Substitutions in a minibinder against a DNA methyltransferase

The target is a DNA methyltransferase from Actinomycetota, or possibly one domain of it: MDVTRYRTFVADPPWRYQNTSSRGAAENHYDTMSIDDIRALTVVADSAADDAHLYLWSTSPHLPEAFSVMEAWGFEYRTQLMWMKPQMGMGNYFRVGTEIVLFGTRGDAEVPVELGDEQEGAGFISPRRKHSQKPSEFPEMVMDLSPGPYMELFSRCNRTRDIDAECGCTKCRFGWAVWGNQS

The starting design is a minibinder of 69 residues: EQTFDLDGYEVTVTFFEEDDENFLTFEARDADGNVVSTVTVRVTDPDSGIFIYVHPETGRLYAREIERQ

In silico complex, binder last:
Amino acid sequence: MDVTRYRTFVADPPWRYQNTSSRGAAENHYDTMSIDDIRALTVVADSAADDAHLYLWSTSPHLPEAFSVMEAWGFEYRTQLMWMKPQMGMGNYFRVGTEIVLFGTRGDAEVPVELGDEQEGAGFISPRRKHSQKPSEFPEMVMDLSPGPYMELFSRCNRTRDIDAECGCTKCRFGWAVWGNQS
Amino acid sequence: EQTFDLDGYEVTVTFFEEDDENFLTFEARDADGNVVSTVTVRVTDPDSGIFIYVHPETGRLYAREIERQ
């Protein structure tokens, strides 16, 4: 019986804050990992298929560390995605922070081509079918772009602590494996 | 109007409103200043954000409204 080999990983590591900023450093210290410990994890390389995708979340201060982690896990950096939360309605300006997701590949995996989008052709925007529909969640976007099976690392899902726990999150509803630091 | 660096591309974001709907247009410029891709996305949910990326092989900019979790 073959061990499951995952084709796509999502990771949001608990980066250790290295400066003494009182606001950020104090709040993150108790459940963070050092860069060396994150790089030394073998769960990704041990469970990845020969061809695989990695989506690795990073905050601005930890972007160099994220590249180092991706390399240590055996993935080649291919591109990055930016998460931006715009603030509308008050002078029409943006003030929210941005986050970066590094995308890497292992083996002969290809960078995904996005099909079906909300892009506007020649000044026409396709009418939305339902304005009340909420946007997709990040795991759903990953499933649109990348092949399964899927694993989330550093998951806050209850199943990382109790495999029999009930969890309604999108990842669990779609059968993602979850892994977390269970200290 | 704001500008970001995204993997070596300069991306400019412009807001506009049409027919009571909100839109953001993203315009990517390469290092030579040439516009290489443009995409417009509808913004419908104040609790969501926009993922933006450039395909490294085609240079095409993608944008999608997404809840982070």

The site centers on a target strand running from Y77 to P86. The binder's fifth strand lies alongside it, with I50 and I52 making backbone hydrogen bonds to target M84 and M82. Binder F51 sits among the target's hydrophobic W57, L81, W83, F138 and M141, while binder F4 and F26 meet target M84. Charged target residues, including D12, R78, E99 and D144, supply salt bridges. Every structure and binding effect here is a computer prediction, and none has been measured. Each candidate is made from, and compared with, the best design so far, called the parent sequence.

What happens when G49S adds a small polar side chain to the binder's fifth strand? The substitution is computed to be unfavorable. Glycine only grazes target W83 through P86, whereas serine rests against W83. Some contacts form elsewhere, but binder L24 leaves target P86 and binder R64 loses its salt bridge to target E114. This mixed exchange offers no clear cause.

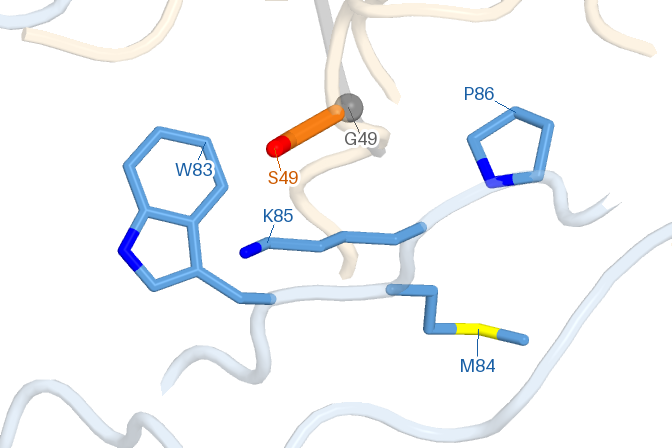
G49S beside target W83, M84, K85 and P86, with the old side chain gray, the new one orange and target residues blue. Throughout, dashed lines are the polar contacts of just the one model drawn; some don't hold up in repeat predictions, and the text doesn't count them.

How does a candidate fare with Y53F in the fifth strand, R64Y in the sixth and Q69R at the tail? The modelled interface deteriorates sharply, and the binder can no longer be placed reliably. In the parent sequence, Y53 lies against target L81 and E114, R64 forms salt bridges with target E114 and D144, and Q69 hardly engages. Removing the charge at position 64 is a plausible cause, though the substitutions are not separated.

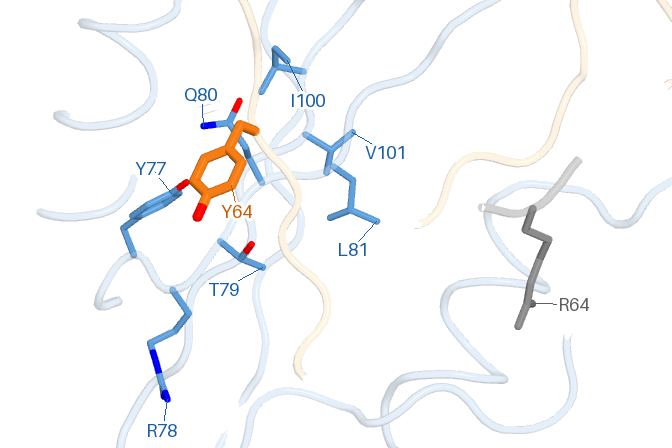
R64Y, with the candidate overlaid on the earlier pose, shown with target Y77 through L81, I100 and V101.

Suppose V41Y in the fourth strand joins E65T in the sixth and R68E in the tail: what follows? This combination is predicted to be harmful. Binder Y41 merely brushes target I125, and T65 gives up the contact with target P135. Binder R68 pairs with target D12 and E99 and lies against W57 and W83; glutamate trades all of that for a salt bridge to target K85. Reversing the charge near an acidic patch is the likeliest explanation.

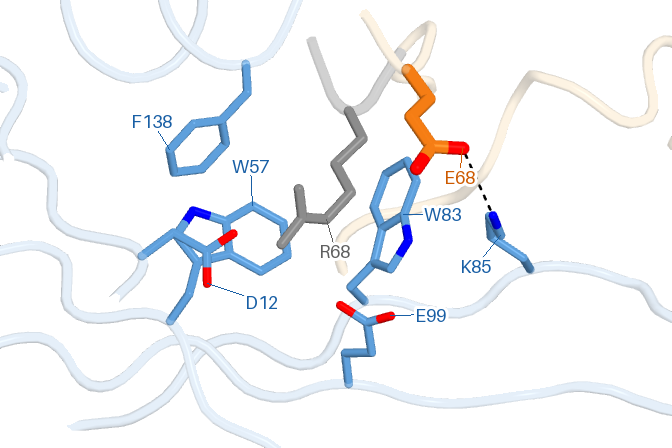
R68E with target D12, W57, W83, K85, E99 and F138.

What does F4V do in the first strand? It is predicted to be harmless, but brings no gain and is not kept. Phenylalanine reaches target M82 and M84, and valine only M82. Binder V13 now meets M84, which may make up for the missing ring.

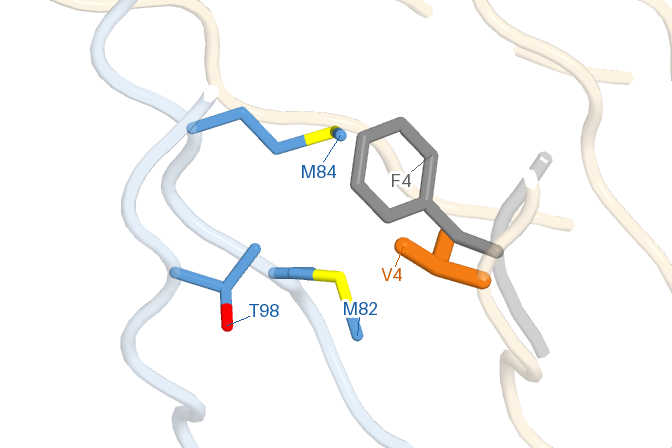
F4V near target M82, M84 and T98.

And what of Q2E, on the same strand? The modelled interface improves. Glutamine only skims target Y93, F94 and R95, but glutamate settles against Y93 and R95, with a hydrogen bond to the tyrosine and a salt bridge to the arginine. A side chain of nearly the same size now complements a positive charge, which probably explains the gain. Binder T40 also acquires a backbone hydrogen bond with target F124. This candidate becomes the parent sequence.

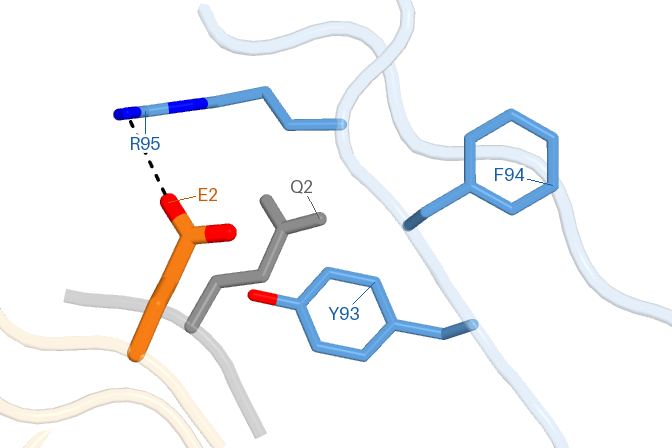
Q2E beside target Y93, F94 and R95.

How does the larger ring of F15W suit the second strand? The computed effect is neutral, and the parent sequence stays. Phenylalanine lies across target M88, G91, N92 and Y93, and tryptophan covers the same patch apart from N92, so its extra bulk finds no new partner.

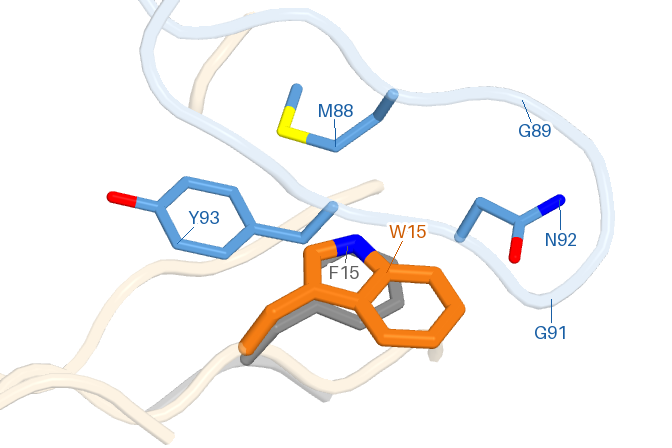
F15W with target M88, G89, G91, N92 and Y93.

What comes of combining T44E in a loop, Y53H in the fifth strand and Q69N at the tail? The modelled interface holds about level, and none is carried forward. Binder T44 hydrogen-bonds to target R129, where glutamate makes a salt bridge. Binder H53 stays against target L81 but exchanges the tyrosine's hydrogen bond to E114 for one to T79, while binder N69 draws back from target E137. Gains and losses may simply cancel.

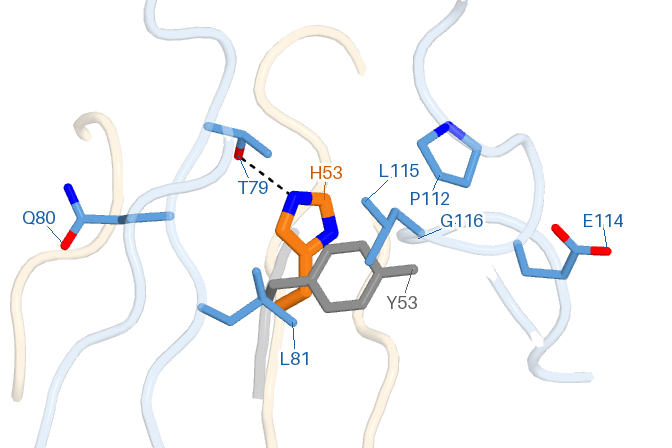
Y53H among target T79, L81, E114 and L115.

Does removing a loop hydroxyl through S48A make a difference? It is predicted to be harmless, with no advantage to keep. Serine has only glancing contact with target W83, K85, P86 and P135. Alanine sits against P135, apparently too small an addition to matter.

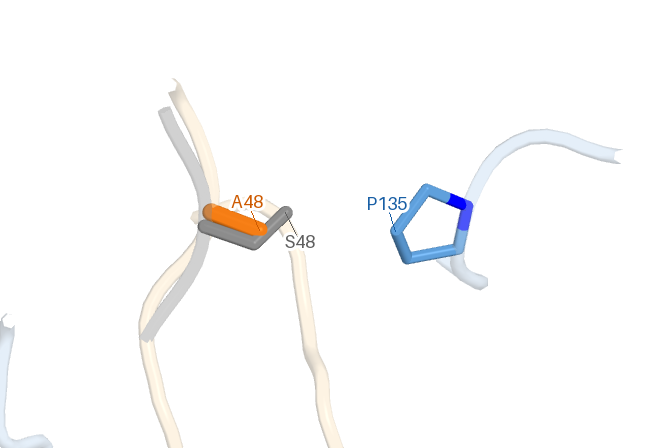
S48A next to target P135.

What is the effect of F26R in the third strand? It is computed to be strongly unfavorable, leaving no dependable model of the complex. Phenylalanine rests on target M84, a natural pairing of an aromatic ring with methionine. Arginine presumably forces a charge into this nonpolar contact, and it could also disturb the binder's own fold.

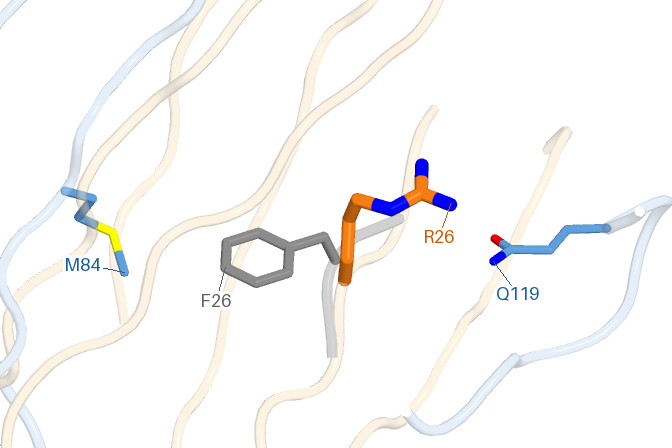
F26R, with the candidate overlaid on the earlier pose, near target M84 and Q119.

How does the fifth strand respond to the shifted branch of I52L? The prediction is essentially unchanged, so isoleucine stays. Both residues touch target M84 and make the backbone hydrogen bond to M82. Leucine also leans on M82, while binder I50 slips from target P86. Either aliphatic shape seems to serve.

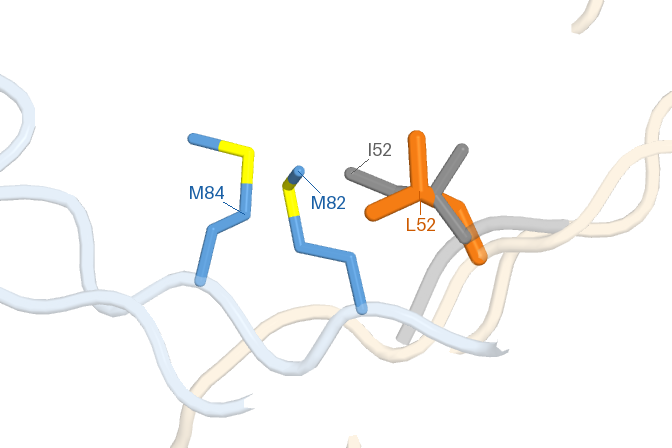
I52L beside target M82 and M84.

What about N22D in the third strand, F51M in the fifth and Q69N at the tail? Together they are predicted to be helpful, and all three join E2 in the parent sequence. Binder D22 keeps the contact with target M88, and N69 loosens the one with target E137. Binder M51 retains target W57, L81, W83, F138 and M141 but not V101, and binder I66 now lies against W83. Flexible methionine may fit this hydrophobic cluster more comfortably, but the contacts do not establish that, and no substitution can be credited alone.

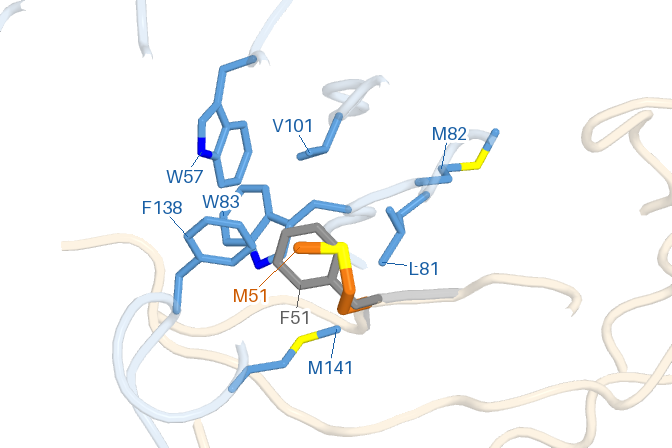
F51M among target W57, L81, W83, V101, F138 and M141.

Where do F15L in the second strand, R60H in the sixth and R68Y in the tail lead? The modelled interface deteriorates. Binder L15 keeps the phenylalanine's partners, and H60 hydrogen-bonds to target E120 in place of the Q119 backbone. Binder Y68 still meets target W57 and W83, but offers D12 and E99 hydrogen bonds instead of salt bridges. As with R68E, losing the positive charge is a reasonable suspect, though neither is tested alone.

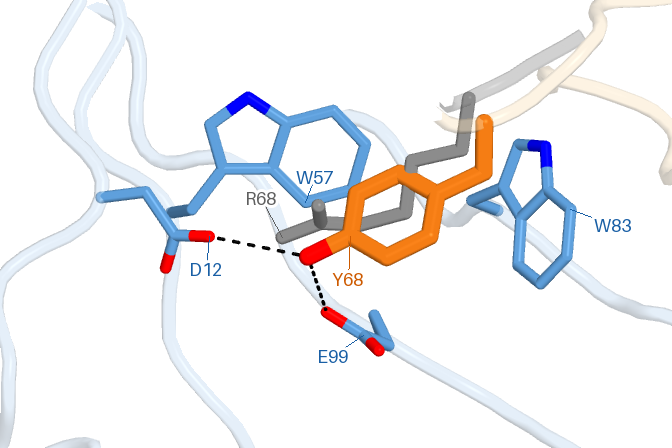
R68Y with target D12, W57, W83 and E99.

What if the loop substitutions S48G and E57R accompany I66L in the sixth strand? The candidate is computed to be about equal to the parent sequence, which is retained. Binder position 48 remains marginal, and R57 forfeits the glutamate's salt bridge to target R78. Binder L66 preserves the isoleucine's contacts with target W83, S136, F138 and M141, and adds E137. The R78 bridge looks dispensable, at least in this company.

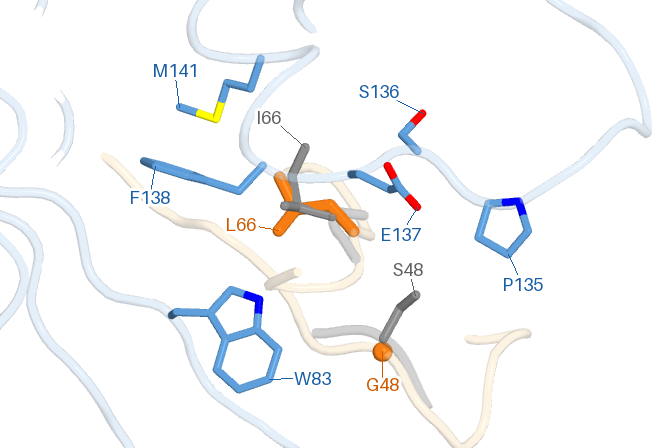
I66L and S48G with target W83, P135 through F138, and M141.

How does I50W play out in the fifth strand? It is predicted to be harmful. Like isoleucine, tryptophan bonds to the backbone of target M84 and touches P86, so local contacts do not explain the result. Farther away, binder E2 loses its bonds to target Y93 and R95, and binder D22 leaves target M88. The bulky ring may be nudging the binder away from those partners.

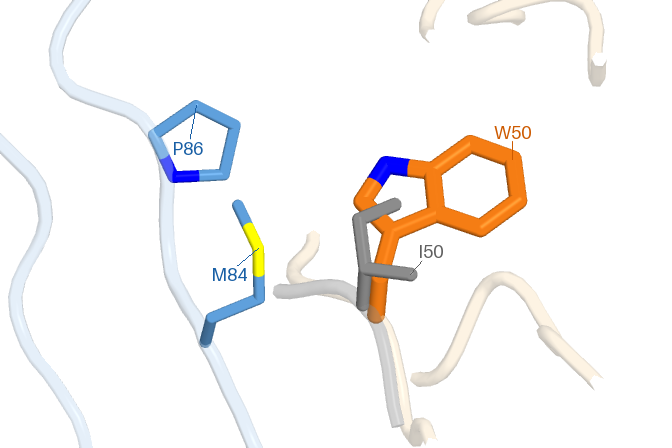
I50W beside target M84 and P86.

What results from D5E, F15A and A63G, in the first, second and sixth strands? They are predicted to be harmless overall, and are not adopted. Binder positions 5 and 63 have little contact before or after. Binder A15 keeps target N92 and Y93 but lets go of G91 and M88, and binder L24 picks up M88. Along with F15W, this suggests that size matters little at position 15.

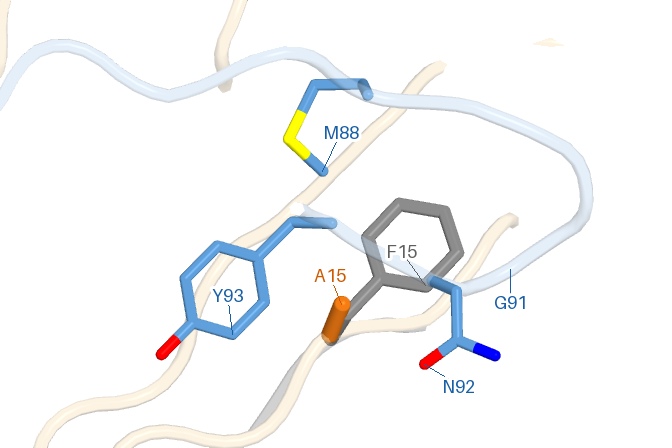
F15A near target M88, G91, N92 and Y93.

How do the binder's loops take T44E, D45E and P56S? The computed outcome is about even, although the pose shifts, and the parent sequence stands. Binder positions 44 and 45 release target R129 and P135. Proline lies against target T79 and V111, whereas serine hydrogen-bonds to the L115 backbone. Binder E2 again loses its bonds to target Y93 and R95, perhaps offset here by the new contacts around L115.

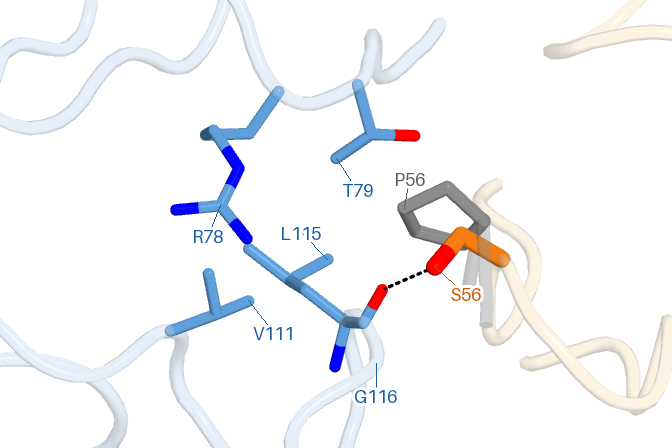
P56S with target R78, T79, V111, L115 and G116.

The best design overall, predicted to improve on the start, carries Q2E, N22D, F51M and Q69N: EETFDLDGYEVTVTFFEEDDEDFLTFEARDADGNVVSTVTVRVTDPDSGIMIYVHPETGRLYAREIERN

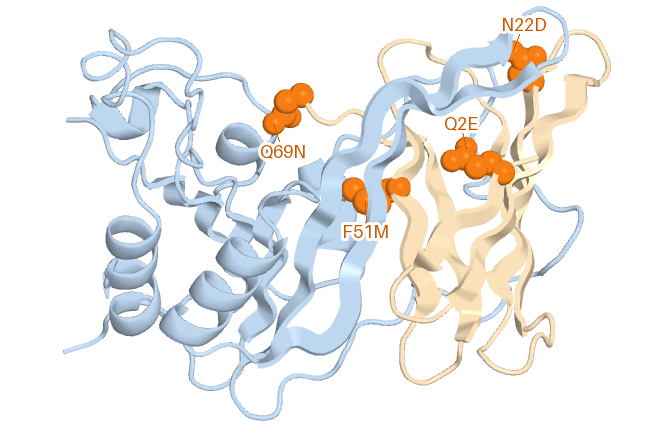
The final complex, with the target pale blue, the binder pale orange and the side chains that differ from the start as orange spheres.

What, then, does this target want from a binder? The predictions favor a strand that pairs with the backbone of target M82 and M84, carrying isoleucine rather than tryptophan at binder position 50, and isoleucine or leucine at 52. Hydrophobic side chains surround that pairing: binder F26 covers target M84, while binder M51 and an aliphatic residue at 66 meet the cluster around target W83, F138 and M141. Methionine at 51 is favored only as part of a set with D22 and N69.

Around this core, the predictions favor complementary charges. The clearest case is glutamate at binder position 2, facing target R95. Combined substitutions also suggest keeping binder R68 for target D12 and E99, and binder R64 for target D144. Binder positions 4, 15 and 48 appear tolerant. The changes to avoid are arginine at 26, a bulky ring at 50, serine in place of G49 and, less certainly, loss of the positive charge at 64 or 68.